Q: The target is the 1,6-anhydro-N-acetylmuramyl-L-alanine amidase AmpD, with this sequence: MTINQHWLTHATRVISPNYDERPDPLDISLIVIHCISLPQSQFGTPYIDQLFCNTLNPDDDPYFKKIYQLTVSAHLLIKRDGNCIQYVPFDKRAWHAGKSTYQGRERCNDFSVGIELEGTETIAYTDAQYDQLKKVIDSLLTHYPKLSKQHITGHSDIAPDRKTDPGSSFDWHRIK

The starting binder is a nanobody: EVQLVESGGGLVQAGGSLRLSCVASGITVFIEQQAWYRQPPGNERDWVATIFSDFRRYADSVKGRFTVSRDNAKNTLYLQMNSLEPEDTATYYCWDVDEEIWGQGTLVTVSS

Computed backbone of the complex, before any changes:
């Protein structure tokens, strides 16, 4: 698995409009792990792609009326079977972190790679997801010199008052 | 402390225009994502428009008639409302997505 022009070669590309320029495109120095399922606890649906591409239909589920207006993205999604979808090239700023702080540094979108795991905070992530996530992290660390295994964190760690993902079901020992 | 103050509401006839403003105060607030919502009398708040950086999105009901914009130097979010219809009658709220704060609202009444 390699990175070519900031895209993973083995990921499916689903280009999101929800990105802009990083203030410093050479400062890619944090990996943030998220989880997502749409509708909640349902897997294998097209709705995550639709959310990140602004095509989520609020009539497809009662929950979507609450979120379809959000203009958000991640760089990468790892589905339950380990399939990887990339929405934003890694040198661009995806909109995944919100109000956030990492080691005193605000605006984590500016300097981070956002990786979503299809899942919930209470259901174990799959071996296929952990295997793919390890390969993705190794590729990122090889390509971006400011990334390191010391700077891989959860959304809950950078936004502890607002977010709880990836949750207690995520086994950090599987990637560190 | 961050506060959001909307202004520019009022009574207007159908087909008319209004421009709403939302001024943020406190440390710094209008950097990432802001939105306009509206609450028609006796109903829930409905999403109207969102702005993030240079990117803008609109609810289908207002697309082509309303324009959201932001002046970061003035810490001000705007909503230009054209071709107003009686169904646009509502209290309009500014929402800062990152701070999760609402303004107090400004009433727009569109007469038939």
């Amino acid at each position: 698995m390699t990175i070519n022009q900031h895209w993973l070669t083995h990921a499916t590309r689903v280009i999101s409009p929800n990105y802009d320029e990083r203030p410093d495109p050479l400062d890619i120095s944090l990996i943030v792990i998220h989880c997502i399922s749409l509708p909640q606890s349902q897997f294998g649906t097209p709705y995550i792609d639709q959310l990140f591409c602004n095509t989520l239909n609020p009539d497809d589920d009662p929950y979507f009326k609450k979120i379809y207006q959000l203009t958000v993205s991640a760089h990468l999604l790892i589905k339950r079977d380990g399939n990887c979808i990339q929405y934003v090239p890694f040198d661009k700023r995806a909109w995944h972190a919100g109000k956030s702080t990492y080691q005193g540094r605000e605006r984590c979108n500016d300097f981070s790679v956002g990786i979503e795991l299809e899942g919930t905070e209470t259901i174990a992530y799959t071996d296929a997801q952990y295997d793919q996530l390890k390969k993705v992290i190794d590729s990122l660390l090889t390509h971006y010199p400011k990334l390191s295994k010391q700077h891989i964190t959860g959304h809950s760690d950078i936004a502890p008052d607002r977010k709880t993902d990836p949750g207690s079901s995520f086994d950090w020992h599987r990637i560190k | 402390e961050v506060q959001l103050v909307e202004s520019g509401g009022g009574l207007v006839q159908a087909g008319g225009s209004l421009r709403l403003s939302c001024v943020a105060s406190g440390i710094t607030v209008f950097i990432e994502q802001q939105a306009w919502y509206r609450q028609p009398p006796g109903n829930e708040r409905d999403w109207v428009a969102t702005i993030f950086s240079d990117f803008r999105r609109y609810a289908d009901s207002v697309k082509g008639r309303f324009t959201v914009s932001r002046d970061n130097a003035k810490n001000t979010l705007y909503l230009q409302m054209n071709s107003l219809e009686p169904e646009d009658t509502a209290t309009y709220y500014c929402w800062d997505v990152d701070e999760e704060i609402w303004g107090q609202g400004t009433l727009v009444t569109v007469s038939s």

Where do they meet?

A: On target loops that include P17 to D20, N54, Y68 to T71, R93, W95, G98 to S100 and R107. The nanobody uses its three binding loops, the CDRs, and some framework residues. Numbering runs sequentially along each chain and follows no antibody scheme. All structures and binding changes here are computed predictions, not observations.

Q: For the first trial, is the F52D variant a stronger or weaker binder than the starting sequence?

A: Much weaker, by prediction. Binder F52, in CDR2, rests against target W95, and with aspartate the complex cannot be modelled reliably. A small, charged side chain is probably a poor replacement for a ring beside tryptophan. The starting sequence remains the parent sequence, the best so far and the basis for the next mutation.

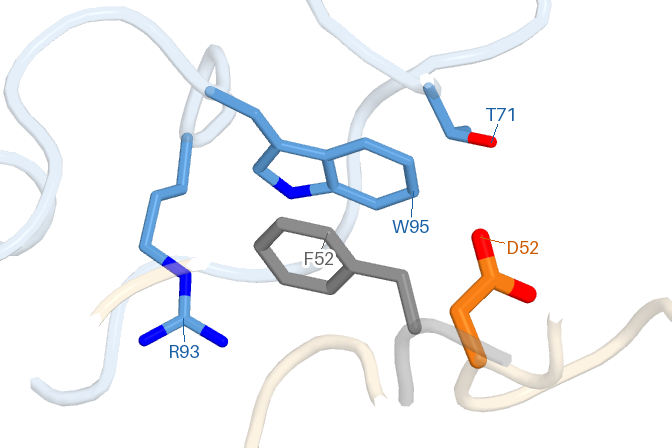
F52D near target T71, R93 and W95, with the old side chain in gray, the new one in orange and target residues in blue. Dashes in these pictures mark polar contacts in a single prediction; the description keeps to bonds found in a majority of the models.

Q: What happens to binding with R57I?

A: Predicted binding drops sharply. Binder R57, in CDR2, lies against target N54, Q69 and T71, and hydrogen-bonds to T71 and the backbone of Y68, Q69 and L70. Isoleucine's side chain cannot hydrogen-bond, which likely explains why no dependable binding arrangement emerges.

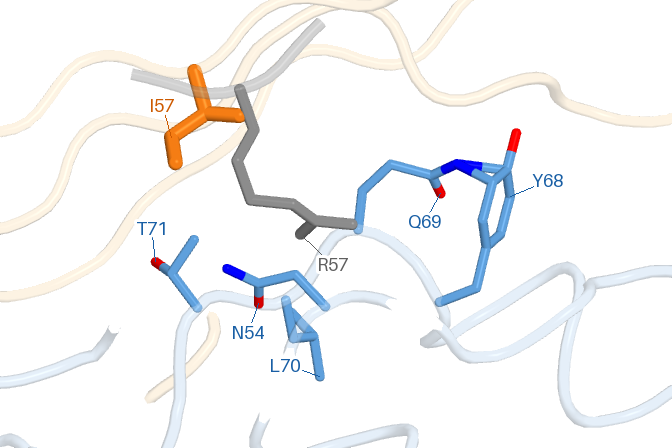
R57I with target N54 and Y68 to T71.

Q: Is R57S worth making?

A: Probably not; a large loss is predicted, again with the binder's placement uncertain. Serine can hydrogen-bond, but presumably lacks the reach and the multiple donors with which arginine grips the target's Y68 to T71 stretch. R57 stays.

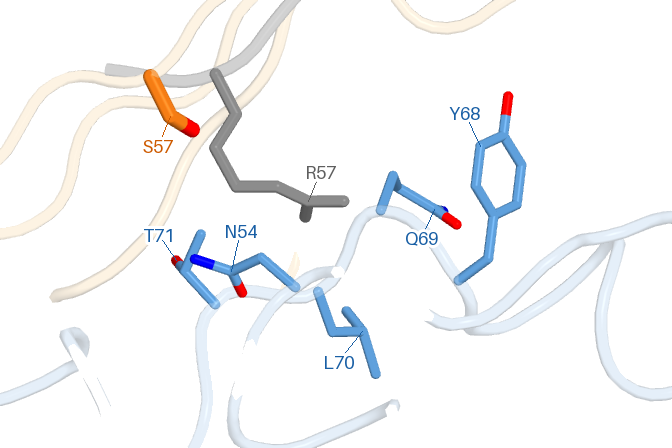
R57S with target N54 and Y68 to T71.

Q: Does S53I make a stronger or weaker binder?

A: Weaker, in the prediction. Binder S53, in CDR2, only grazes target D20. Isoleucine brushes D20 and R93, while binder Q33 loses its close fit against target T71. A hydrophobic branch may gain little between charged residues, though such faint contacts leave the cause unclear.

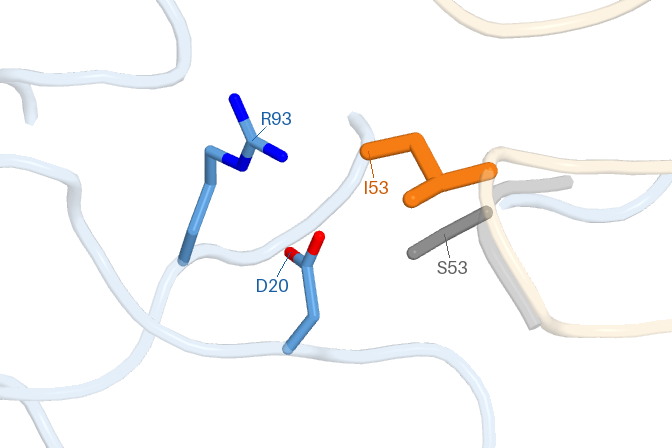
S53I with target D20 and R93.

Q: Suppose T50L goes in. How does binding respond?

A: It is expected to decrease. Binder T50, in CDR2, makes only glancing contact with target Q69 and T71. Leucine presses against T71, but binder R57 no longer does. The larger side chain may be crowding a more useful neighbor, so T50 is retained.

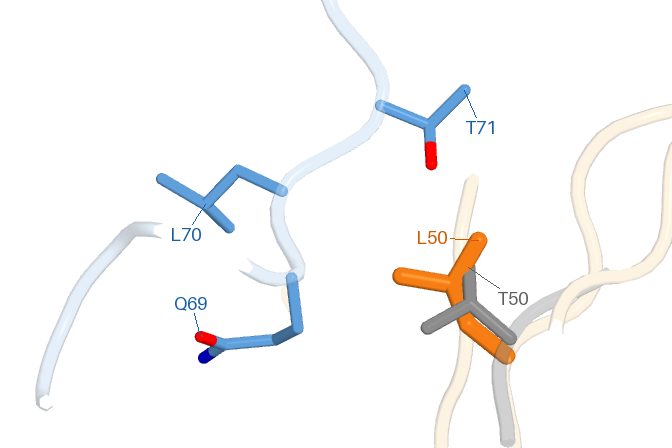
T50L with target Q69, L70 and T71.

Q: Would Q33L be worthwhile?

A: Probably not; binding is predicted to fall steeply. Binder Q33, in CDR1, sits against target T71 and hydrogen-bonds to its backbone. With leucine, no trustworthy complex is found. The two side chains are similar in size, so the missing amide is the likely cause.

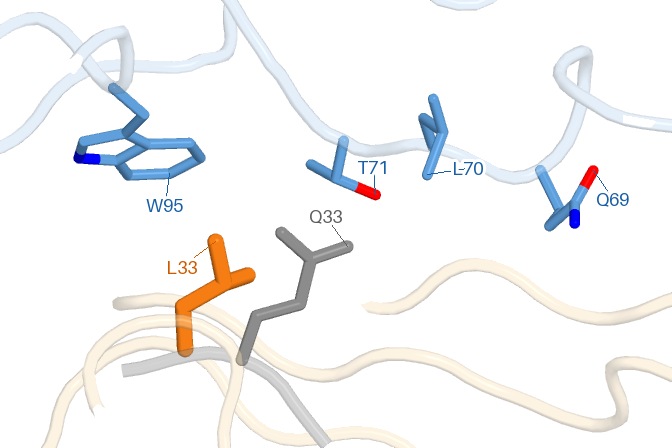
Q33L with target Q69 to T71 and W95.

Q: Is the I31E variant stronger or weaker than the parent sequence?

A: Neither; it is predicted to be about on par. Binder I31, in CDR1, leans on target R107, and glutamate trades that contact for a salt bridge. The attraction may merely offset the lost packing and the cost of pulling charges out of water. The parent sequence is unchanged.

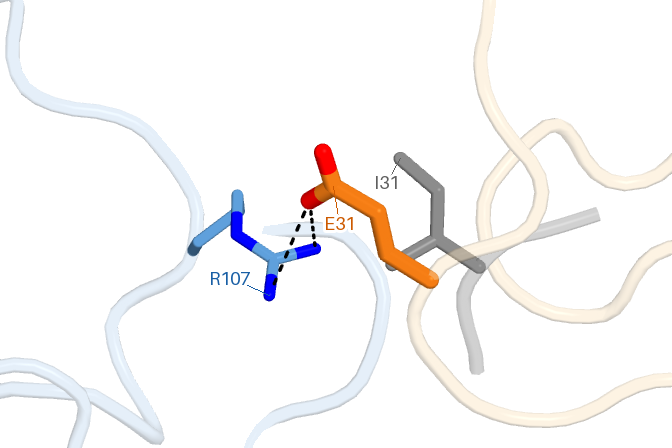
I31E with target R107.

Q: What does D98Y do to binding?

A: Predicted binding increases greatly. Binder D98, in CDR3, hardly reaches target G98, K99 and R162, whereas tyrosine settles against target G98, K99 and R107. A flat ring plausibly suits the exposed surface at glycine and the long side chains of lysine and arginine. The gain comes despite looser packing of binder Q33 and R57 against target T71, and of binder E99 against target K99. This variant becomes the parent sequence.

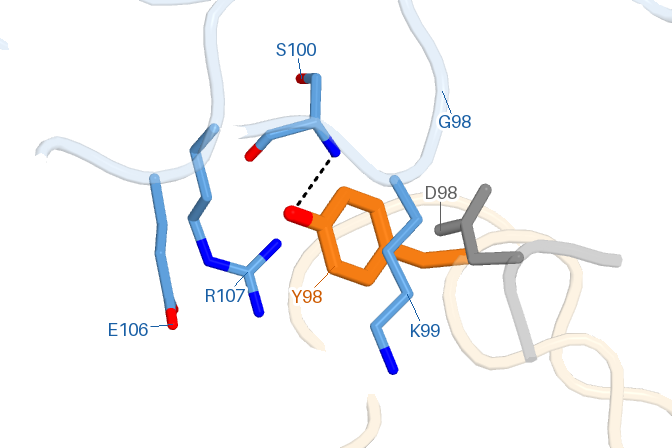
D98Y with target G98, K99, S100, E106 and R107.

Q: Is there a case for F55L?

A: Probably, yes; a gain in binding is predicted. In the parent sequence, binder F55 in CDR2 contacts target P17, T71 and W95. Leucine keeps the W95 contact, and binder R57 regains its fit against T71. A smaller hydrophobic residue may leave the arginine more room. F55L joins D98Y in the parent sequence.

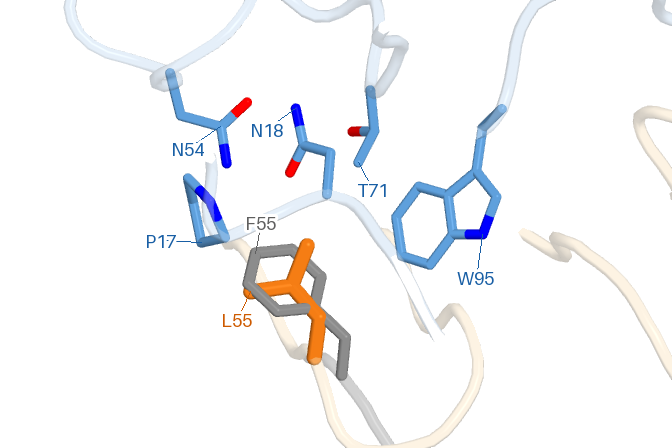
F55L with target P17, N18, N54, T71 and W95.

Q: Does Y98R strengthen or weaken the binder?

A: It weakens predicted binding considerably. In the current parent sequence, binder Y98 lies against target G98, K99 and R107 and also hydrogen-bonds to the backbone of S100 and R107. Arginine keeps only contact with R107, putting positive charges close together, and the salt bridge from binder E32 to R107 disappears. Repulsion probably compounds the loss of the ring.

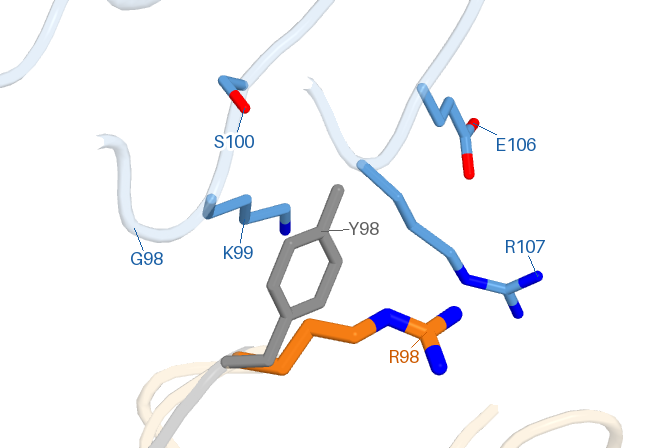
Y98R with target G98, K99, S100, E106 and R107.

Q: And if Y98E is introduced?

A: Modelled binding decreases. Glutamate touches target K99 and forms a salt bridge with R107, but gives up the G98 contact and the backbone hydrogen bonds. A complementary charge does less harm than a like one, yet apparently cannot replace tyrosine's fit.

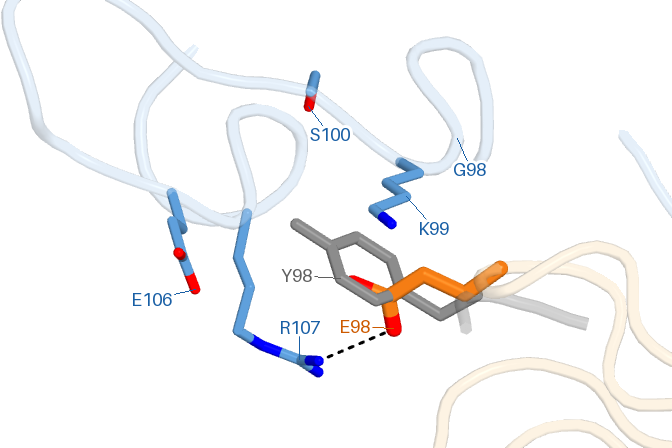
Y98E with target G98, K99, S100, E106 and R107.

Q: Is Y98N worth a try?

A: Probably not; binding is predicted to fall. Asparagine only skims target K99 and R107, and binder E32 loses its salt bridge to R107. A short polar side chain seems unable to cover the surface that tyrosine does. Y98 stays.

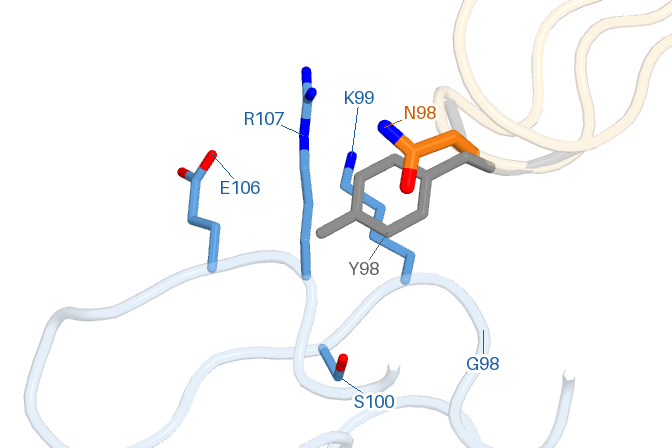
Y98N with target G98, K99, S100, E106 and R107.

Q: Is the F52W variant stronger or weaker?

A: Neither, by prediction; it roughly matches the parent sequence. Tryptophan preserves the contact with target W95 and adds a hydrogen bond to target D20. That bond may be worth little because it replaces bonds to water. The mutation is not carried forward.

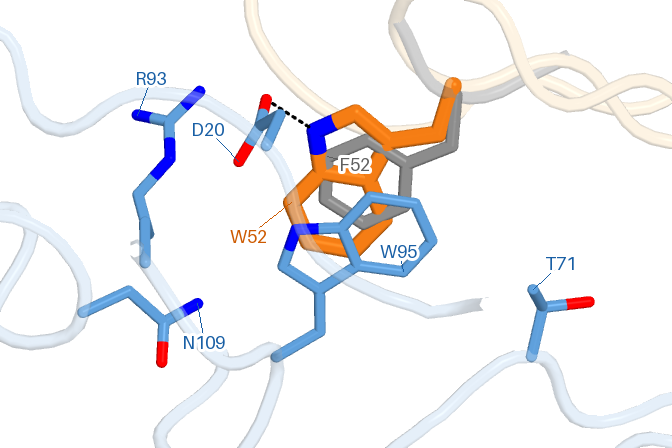
F52W with target D20, T71, R93, W95 and N109.

Q: What happens with F52Y?

A: Predicted binding stays put. Tyrosine also rests against target W95. Elsewhere, binder E32 gains a salt bridge to target R93, while binder Y98 loses its hydrogen bond to the target S100 backbone. Taken with the aspartate and tryptophan results, this suggests that position 52 wants a ring but is flexible about which. F52 remains.

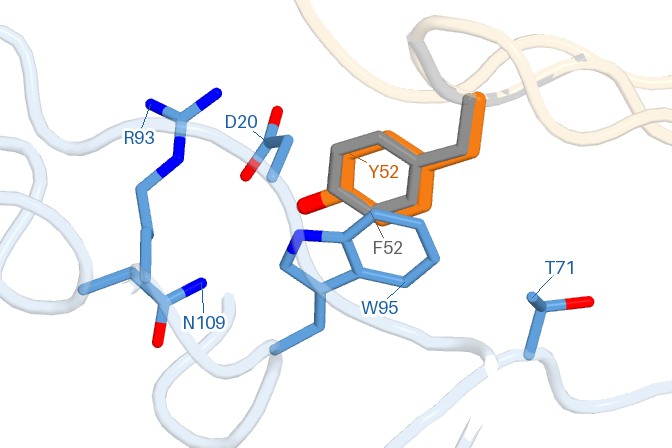
F52Y with target D20, T71, R93, W95 and N109.

Q: Would E32W be worth including?

A: Probably not; a loss of binding is expected. Binder E32, in CDR1, forms a salt bridge with target R107 but also sits near the negative target D110. Tryptophan swaps these for contacts with target G98 and N109, and binder Y98 loses its backbone hydrogen bonds to target S100 and R107. The bulk may disturb the tyrosine's seating.

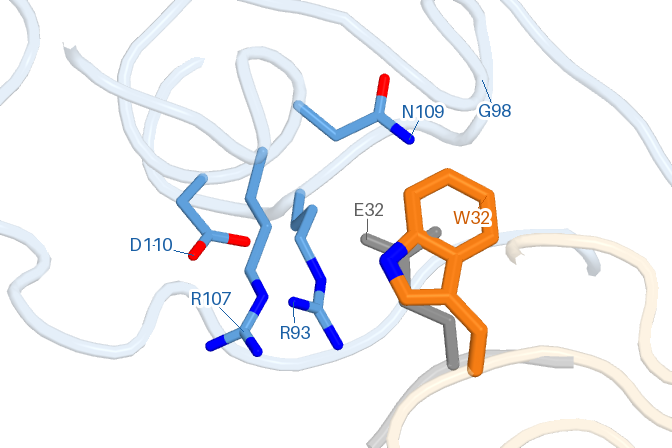
E32W with target R93, G98, R107, N109 and D110.

Q: Does E32N give a stronger or weaker binder?

A: Stronger, according to the prediction. Asparagine replaces the salt bridge to target R107 with a hydrogen bond and removes the like charge near target D110. Tryptophan removed that charge too, so the benefit probably also depends on staying compact and keeping a polar link to R107. E32N enters the parent sequence.

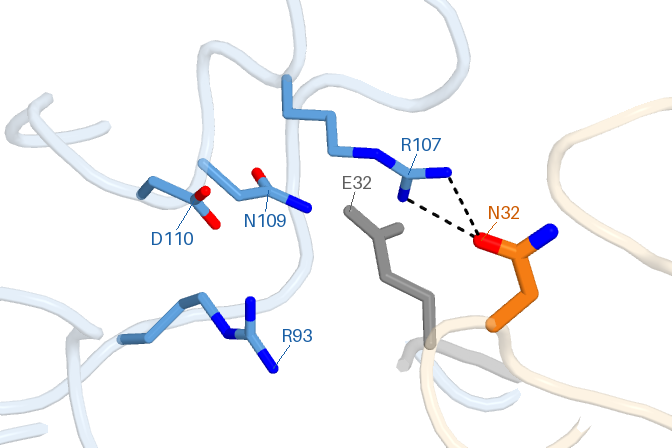
E32N with target R93, R107, N109 and D110.

Q: How does binding change with R57Y?

A: It is predicted to fall sharply, and the complex can no longer be modelled with confidence. Binder R57 still contacts target N54 and T71 and hydrogen-bonds along Y68 to T71. Tyrosine has length and a hydroxyl but, like isoleucine and serine, presumably cannot reproduce that network. R57 is kept.

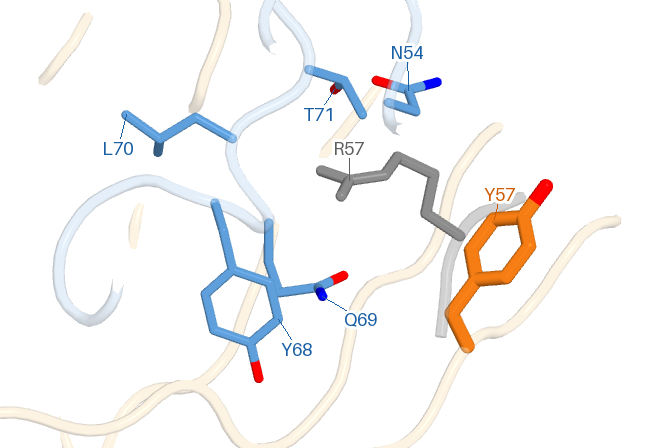
R57Y with target N54 and Y68 to T71.

Q: Which design comes out best overall?

A: The one carrying E32N, F55L and D98Y. It is predicted to bind far better than the starting nanobody, with a confidently modelled interface. Its sequence is: EVQLVESGGGLVQAGGSLRLSCVASGITVFINQQAWYRQPPGNERDWVATIFSDLRRYADSVKGRFTVSRDNAKNTLYLQMNSLEPEDTATYYCWDVYEEIWGQGTLVTVSS

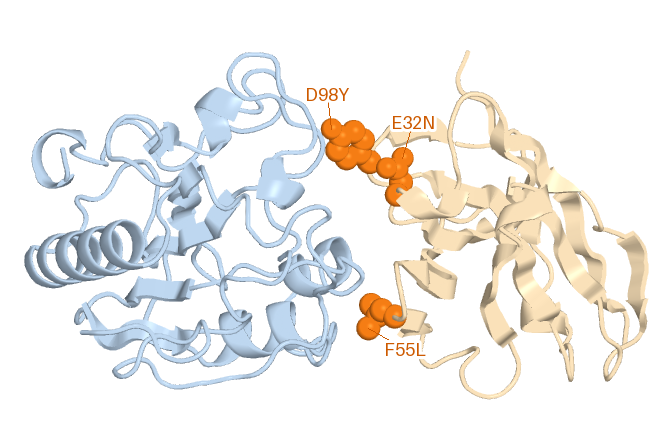
The whole final complex, with the target in pale blue, the binder in pale orange and the side chains that differ from the start as orange spheres.

Q: What does this target want from a binder?

A: The predictions favor hydrogen bonds to the target's Y68 to T71 backbone, supplied by binder R57 and Q33. Every replacement tried at either position brings a large predicted loss. Beside target W95, they favor an aromatic residue at binder position 52, and leucine over phenylalanine at 55, where it also touches target P17 in the final model.

Against target G98, K99 and R107, they favor tyrosine at binder position 98, supported by a compact, neutral hydrogen-bonding residue at 32. Position 31 accepts isoleucine or glutamate. Binder W47 against target Y68 and Q69, and binder E99 paired with target K99, also contribute contacts, though neither is tested by mutation.

The changes to avoid, by these predictions, are aspartate at binder position 52, larger hydrophobic residues at 32, 50 and 53, and trading the ring at 98 for a charged or short polar side chain, especially a positive one beside target R107. An added salt bridge or hydrogen bond does not by itself ensure a predicted gain.